# A minibinder against the ribonuclease P protein

The target was the protein component of ribonuclease P from Alphaproteobacteria, part of the enzyme that trims precursor tRNAs. The site was a largely helical, arginine-rich surface interspersed with hydrophobic side chains.

Target sequence: MKLPTIKKRKDFVLSNKFGYKIFNKNFILQKYNQNEQKEPSLKFGFTATKRIGNAVHRNRAKRRMRALISLFLKENRLLFDHTSSYVLVAKKSLVKASFFDLKTEMKECLNKS

Starting minibinder, 92 residues: DDKYWVEMFLNKKDGGLSDANLYRKDKNGEVYYTYLTEDDVKTLKAFAKKDGLYDAFIEAVKNKDDEKLAEIVVELIKRNPEFSDLEEFIPV

Structure prediction before any mutation:
């Protein structure tokens, strides 16, 4: 089951510059309203910089965030604005954090967004 | 005793493994999964080469042996705990 994903690097840059940001212990959520686009749709981006560690650590960070988004999208689609894109930016701490704590943190974050 | 199997997504050009879902069924019959991207598969292949499991990995893919491939992937995760842990599985 694959999430709808952001395809262009430019869209990651736009979310970083202009997205509404929520800062959490283990990650940053960037929500970017696409209402000026012809057909806005729910899309997700996952980033993990080289500061997190090697490719294994970066891919784990992305996999953990993808799993959480998939969980909450299935559980309650109304947590998401279906005309916005969401970029999840992993902090270094995310790689080793308890998955239970990440789940709690992500749910609280999505409720604020 | 948990049961594991893989849902393989194969590359059309060469029949190699592209990406996958790894499923786990617990003793209560509840099913969970984790998605393995193309990059995750590349990492697992690198671990399989390091850990002496690469030929078995490729043979399991060639034979479409979902349970044998899952056995190999679970073993690779156990040997390389920085890759993942089992709490990251989410309900189907």
């Amino acid at each position: 089951m694959k999430l709808p994903t952001i395809k262009k690097r430019k869209d990651f840059v736009l979310s970083n510059k202009f997205g509404y940001k929520i800062f959490n212990k283990n990650f940053i959520l960037q929500k970017y309203n696409q209402n000026e686009q012809k057909e806005p749709s729910l899309k997700f981006g996952f980033t993990a910089t080289k500061r997190i560690g090697n490719a294994v650590h970066r891919n784990r960070a992305k996999r953990r965030m993808r799993a959480l988004i998939s969980l909450f999208l299935k559980e309650n689609r109304l947590l998401f604005d279906h005309t916005s894109s969401y970029v999840l930016v992993a902090k270094k701490s995310l790689v080793k954090a308890s998955f239970f704590d990440l789940k709690t943190e992500m749910k609280e974050c999505l409720n604020k967004s | 005793d948990d049961k594991y199997w893989v849902e393989m997504f194969l590359n059309k050009k060469d029949g190699g493994l592209s990406d996958a879902n790894l499923y786990r069924k617990d003793k209560n019959g509840e099913v969970y999964y984790t998605y393995l991207t193309e990059d995750d598969v590349k990492t697992l292949k690198a671990f399989a080469k390091k850990d002496g499991l690469y030929d078995a990995f490729i043979e399991a893919v060639k034979n479409k042996d979902d349970e044998k491939l899952a056995e190999i992937v679970v073993e690779l995760i156990k040997r390389n705990p920085e890759f993942s842990d089992l709490e990251e599985f989410i309900p189907v």

At the start, the binder's strands reached target K2, its first helix met target V56 and R63, and its C-terminal loop ran from target R60 to K74 and F99. All structures here, and all gains, losses and ties in binding, were computed rather than measured. Each variant was made by editing the parent sequence, meaning the best binder up to that point.

## The strands and the first helix

The first edit was T37V, and predicted binding was better than that of the starting sequence. In the loop before the binder's first helix, threonine had only grazed target R66. Valine packed against it, and binder D40 gained a salt bridge to the same arginine. A methyl in place of a hydroxyl probably suited the arginine's hydrocarbon stem. The edit was kept.

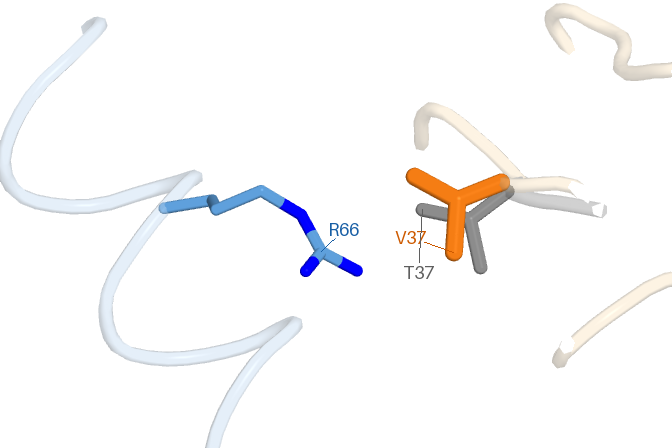
T37V beside target R66, with the old side chain in gray, the new one in orange and the target in blue. Only one of the repeated predictions is pictured each time, with dashes for its possible hydrogen bonds; the discussion ignores those that don't recur across predictions.

For Y35R with E88D, the takeaway was that predicted binding improved. On the binder's third strand, R35 lay against target K2 as tyrosine had, despite their like charges. In the C-terminal loop, the shorter D88 kept its salt bridges to target R60 and R64 but stopped packing against R60, while binder E87 gained a bridge to R64. That bridge may have helped, though neither edit was tested alone. Both joined the parent sequence.

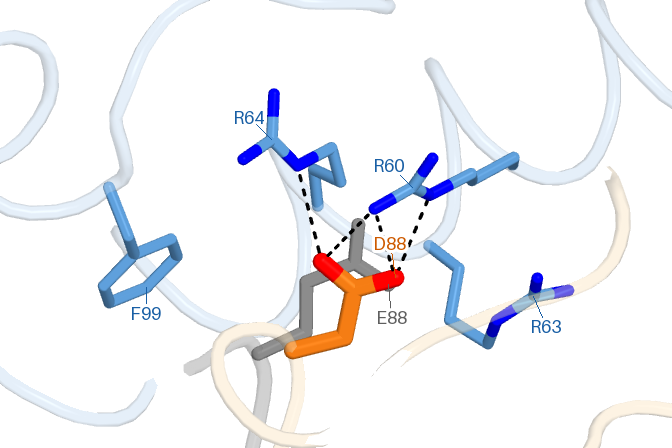
E88D with target R60, R63, R64 and F99.

F9Y was an affinity-neutral change in the predictions. On the first strand, phenylalanine had made no lasting contact, whereas tyrosine reached target K2. The added contact brought no clear benefit, and the parent sequence kept F9.

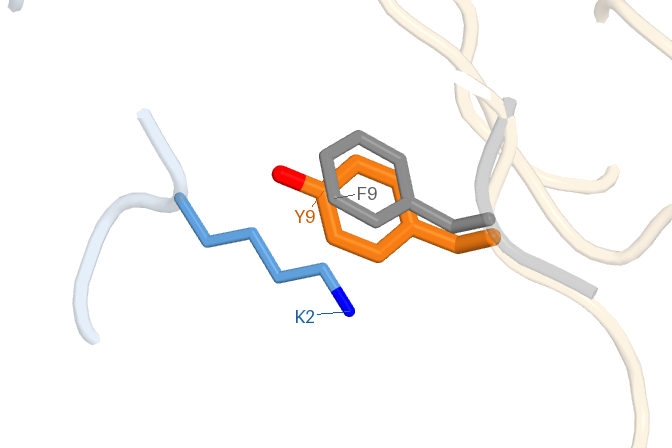
F9Y next to target K2.

After N11S, D19E and T43D, modelled binding was better than that of the parent sequence. Binder loop position 11 stayed clear of the target, and position 19, on the second strand, lost its salt bridge to target K2. In the first helix, T43 had only brushed target V56 and N59, but D43 packed against V56 and hydrogen-bonded to N59. Elsewhere, binder P81 gained a backbone hydrogen bond to target R60, binder I90 met target S70, and binder D88 traded its R60 bridge for packing against target F99. D43 was a plausible contributor, though never isolated. All three edits were carried forward.

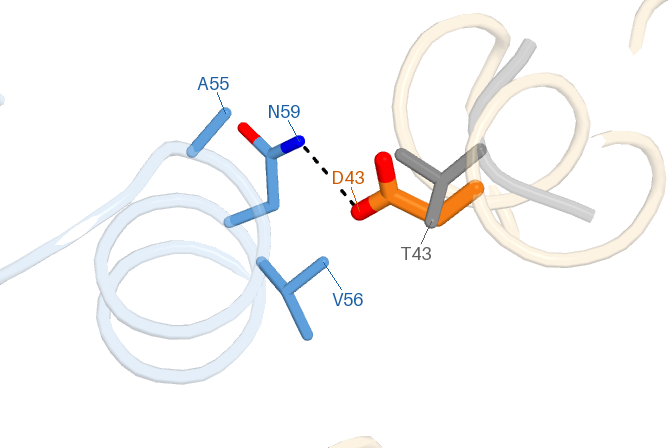
T43D with target A55, V56 and N59.

## The C-terminal loop and its neighbors

With Y33E and F83W, predicted binding deteriorated. On the third strand, E33 replaced tyrosine's faint contacts with a salt bridge to target K74, while binder V92 lost its backbone hydrogen bond to that lysine. In the loop, W83 preserved phenylalanine's packing and backbone bond with target R63 and also reached target V56, but binder P81 lost its bond to target R60. The new contacts may have come at the expense of the loop's fit. Neither edit was kept.

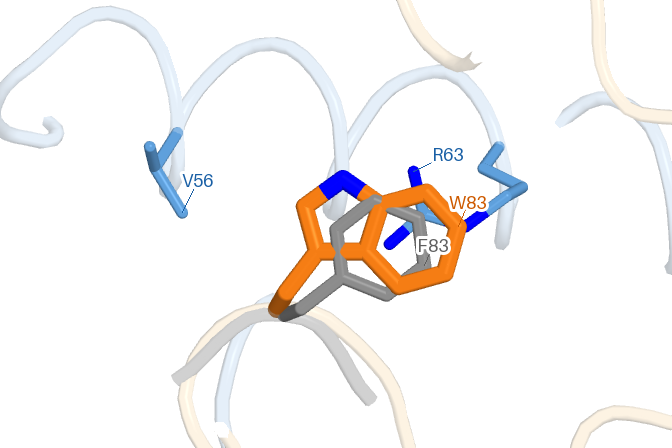
F83W with target V56 and R63.

The combination of V37M, F83H and E87Q was predicted to reduce affinity sharply. In the parent sequence, V37 had rested on target R66 and F83 on target R63, while E87 skimmed target F99. The variant could not be placed reliably, so its contacts were unknown. Disturbed packing at binder position 37 or 83 was one possible cause, and the edits were dropped.

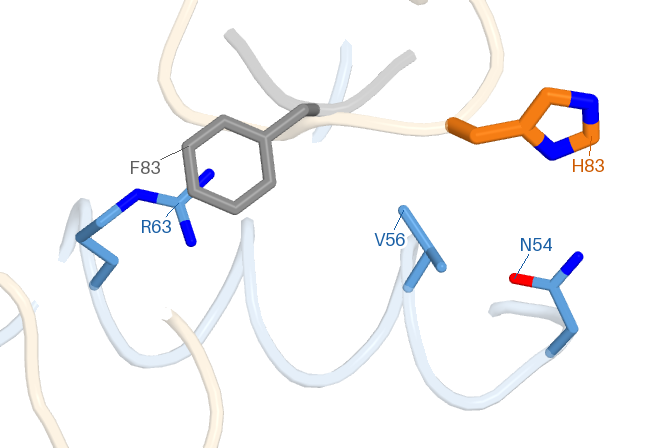
F83H laid onto the parent's pose, with target N54, V56 and R63.

Computed binding after D39G and S84T was worse than that of the parent sequence. In the first helix, G39 made a backbone hydrogen bond to target N59, which aspartate had hardly touched. Loop residue T84, like serine, only grazed target R60 and R63. Binder E87 met target S98 and binder D88 regained its R60 bridge, but the loop lost the P81 bond and some packing against target F99 and S70. Glycine may have loosened the helix, or branched threonine may have strained the loop. Neither was retained.

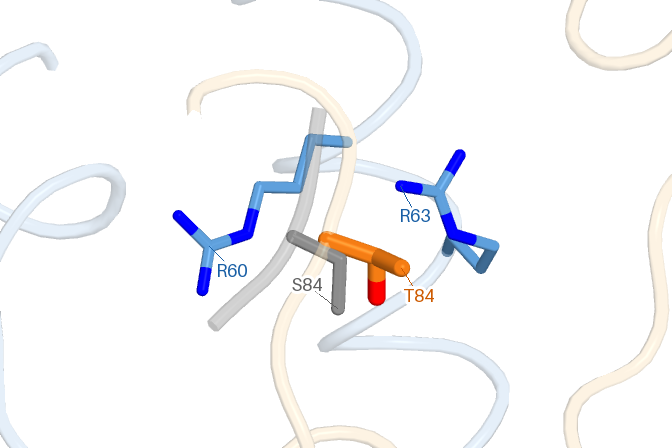
S84T near target R60 and R63.

The takeaway for I90T was that predicted binding deteriorated greatly. This loop isoleucine had nestled among target A67, S70, L71 and F99. With threonine, the binder shifted, leaving T90 in marginal contact with target N59, and binder D88 lost its packing against target R64 and F99. Because the edit stood alone, it suggested that I90 was a hydrophobic anchor that a smaller, polar side chain could not replace. I90 stayed.

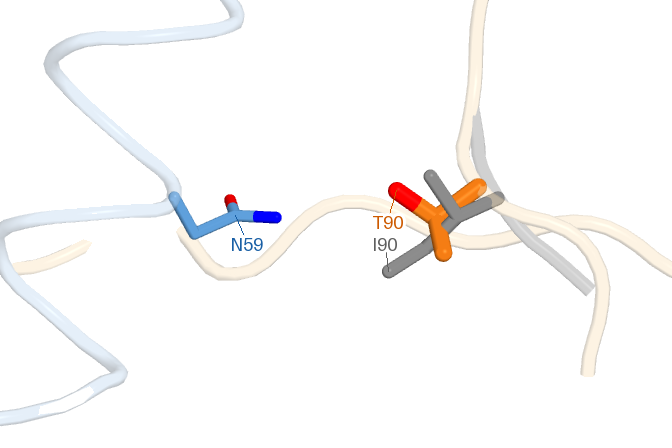
I90T and target N59, with the old binder laid onto the new pose.

Together, Y33L, R35S and D88S were strongly affinity-reducing in the predictions. Binder strand residues Y33 and R35 had only light contacts in the parent sequence, whereas D88 bridged to target R64 and packed against R64 and F99. No dependable binding pose emerged. Losing the acid was a reasonable suspect, although the strand edits might also have unsettled the fold. None was adopted.

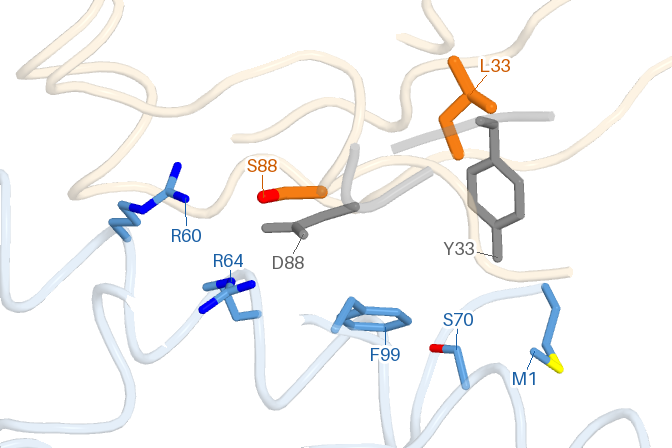
D88S and Y33L with target M1, R60, R64, S70 and F99.

After F83Y alone, binding was expected to be worse than that of the parent sequence. Tyrosine kept the backbone hydrogen bond to target R63, but packed against target V56 instead of R63. Binder E82 also gained a backbone bond to target R60. The extra hydroxyl seemed to move the ring off a useful resting place on the arginine, so phenylalanine remained.

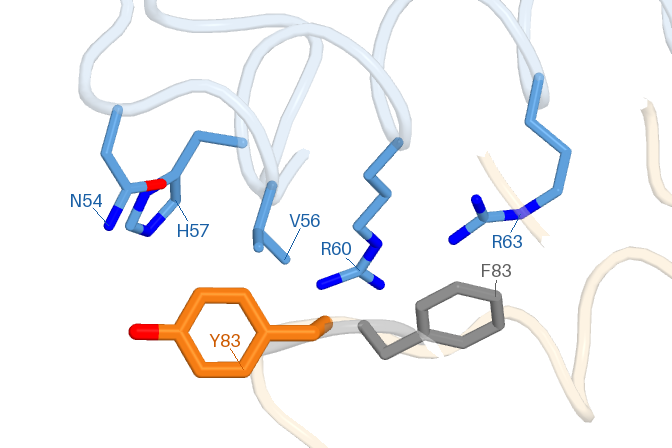
F83Y with target N54, V56, H57, R60 and R63.

## Around target V56, N59 and R60

For D39S, E82V and E87L, modelled binding deteriorated steeply. The original acids, in the first helix and the C-terminal loop, had sat at the fringe: D39 near target N59, E82 near target V56, H57 and R60, and E87 near target F99. Those faint contacts did not explain the loss, and the variant had no trustworthy pose. Removing so much negative charge may have weakened attraction to this basic surface. The edits were discarded.

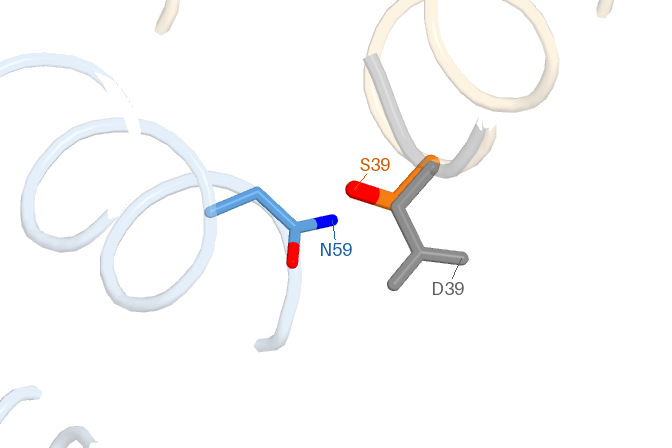
D39S laid onto the parent's pose, beside target N59.

The variant carrying Y33I, D39A and S84E was computed to lower affinity greatly. In the parent sequence, Y33 had just brushed target M1 and S70, D39 target N59, and S84 target R60 and R63. Again the binder could not be positioned with confidence, and the contacts offered no explanation. Net charge was unchanged, so overall charge could not account for this result. The parent sequence stood.

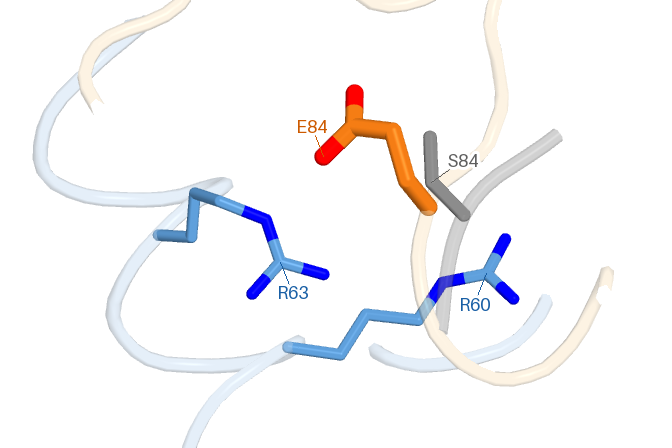
S84E laid onto the parent's pose, with target R60 and R63.

Predicted binding after P81Y, F83K and D85S, all in the C-terminal loop, was worse than that of the parent sequence. Y81 lost proline's backbone bond to target R60, K83 lost phenylalanine's hold on target R63, and S85 made a hydrogen bond to R60 in place of a salt bridge. New R60 contacts from binder E82, S84 and D88 apparently did not compensate. A lysine among arginines was probably unfavorable, but its share could not be separated. None of the edits was kept.

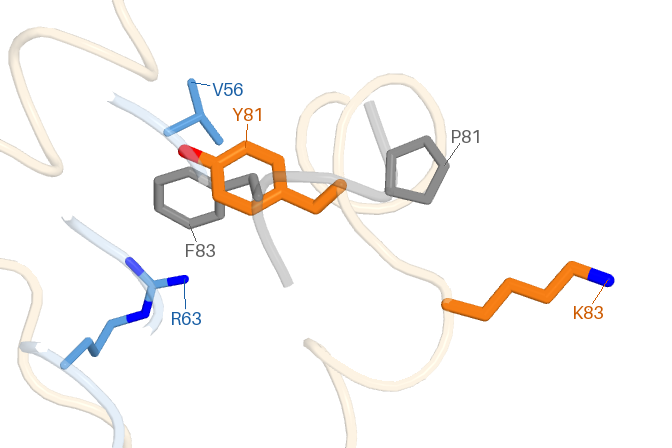
F83K and P81Y with target V56 and R63, the old binder laid onto the new pose.

With L36Y, D39N and D43M, the takeaway was weaker predicted binding. On the third strand, Y36 packed against target R63, which leucine had scarcely reached, while binder position 39 remained peripheral. M43 lay against target A55, V56 and N59 but gave up aspartate's hydrogen bond to N59. Binder D40, E82 and D88 gained contacts, and P81 lost its backbone bond. The added packing may not have repaid the removal of two acids, and the variant was set aside.

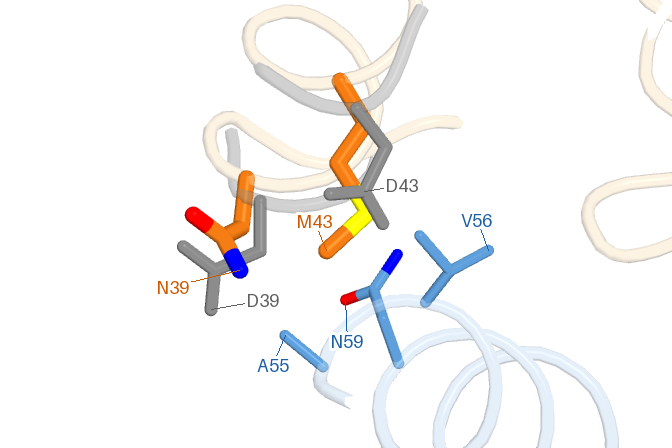
D43M and D39N with target A55, V56 and N59.

E82D was predicted to be affinity-neutral. The loop glutamate had made only glancing contacts, whereas aspartate packed against target H57, formed a backbone hydrogen bond to target R60 and bridged to target K96. Exposed polar contacts compete with water, which may be why these added little. The parent sequence kept E82.

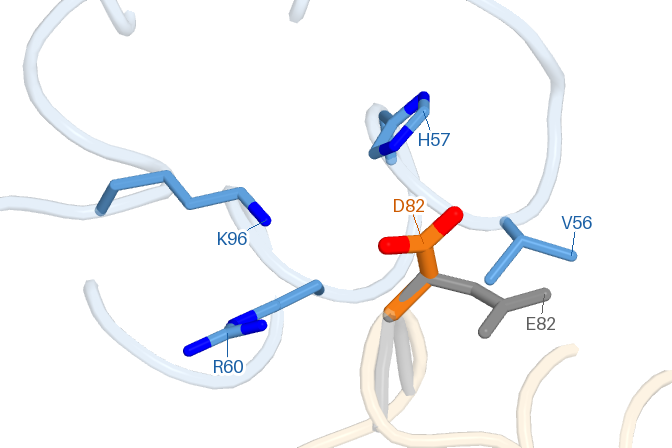
E82D with target V56, H57, R60 and K96.

After T34N and S84D, computed binding was on par with that of the parent sequence. Binder strand position 34 hardly touched target R63 with either side chain. In the loop, D84 turned serine's faint contact with R63 into a salt bridge, but binder P81 lost its bond to target R60. The gain and loss may have cancelled, and neither edit was carried forward.

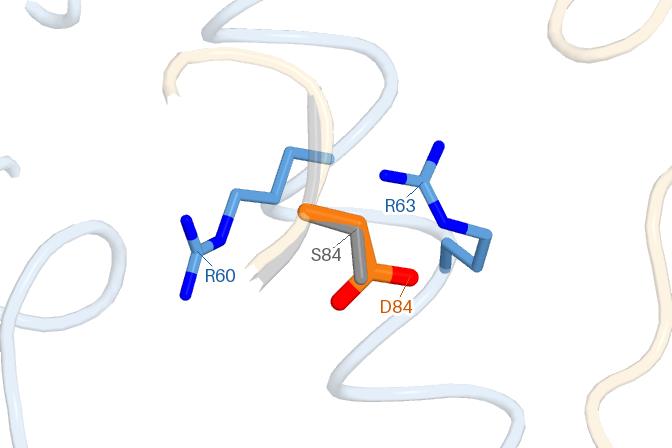
S84D with target R60 and R63.

## What the target wanted from a binder

The best design carried N11S, D19E, Y35R, T37V, T43D and E88D. Its predicted binding was far better than that of the starting design, and its interface was modelled with confidence.

Final sequence: DDKYWVEMFLSKKDGGLSEANLYRKDKNGEVYYTRLVEDDVKDLKAFAKKDGLYDAFIEAVKNKDDEKLAEIVVELIKRNPEFSDLEDFIPV

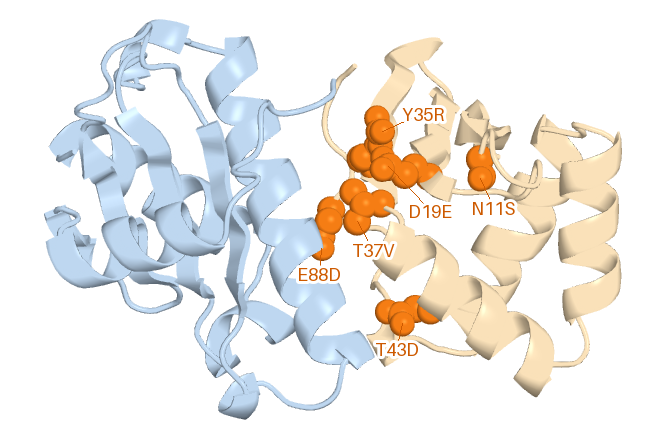
The final complex, with the target in pale blue, the binder in pale orange and side chains that differ from the start as orange spheres.

The predictions favored well-fitted hydrophobic side chains amid acidic ones. Single edits gave the clearest support: isoleucine at binder position 90 against target A67, S70, L71 and F99, phenylalanine at 83 against target R63, and valine at 37 against target R66. Binder F47, never edited, covered target V56.

Around these, the favored design paired binder D40 with target R63 and R66, binder D85 with target R60, and binder D88 with target R64, while binder D43 hydrogen-bonded to target N59. Backbone hydrogen bonds from binder P81, F83 and V92 held the loop to target R60, R63 and K74, respectively.

The predictions argued against a small polar residue at binder position 90 and against replacing F83, even with tyrosine. Variants that removed binder D39, or the acid at 85, 87 or 88, also fared worse, although each carried other edits. New contacts alone were a poor guide, since several came with unchanged or weaker predicted binding. The safer choice was to preserve the loop's fit and the negative charge facing the target's arginines.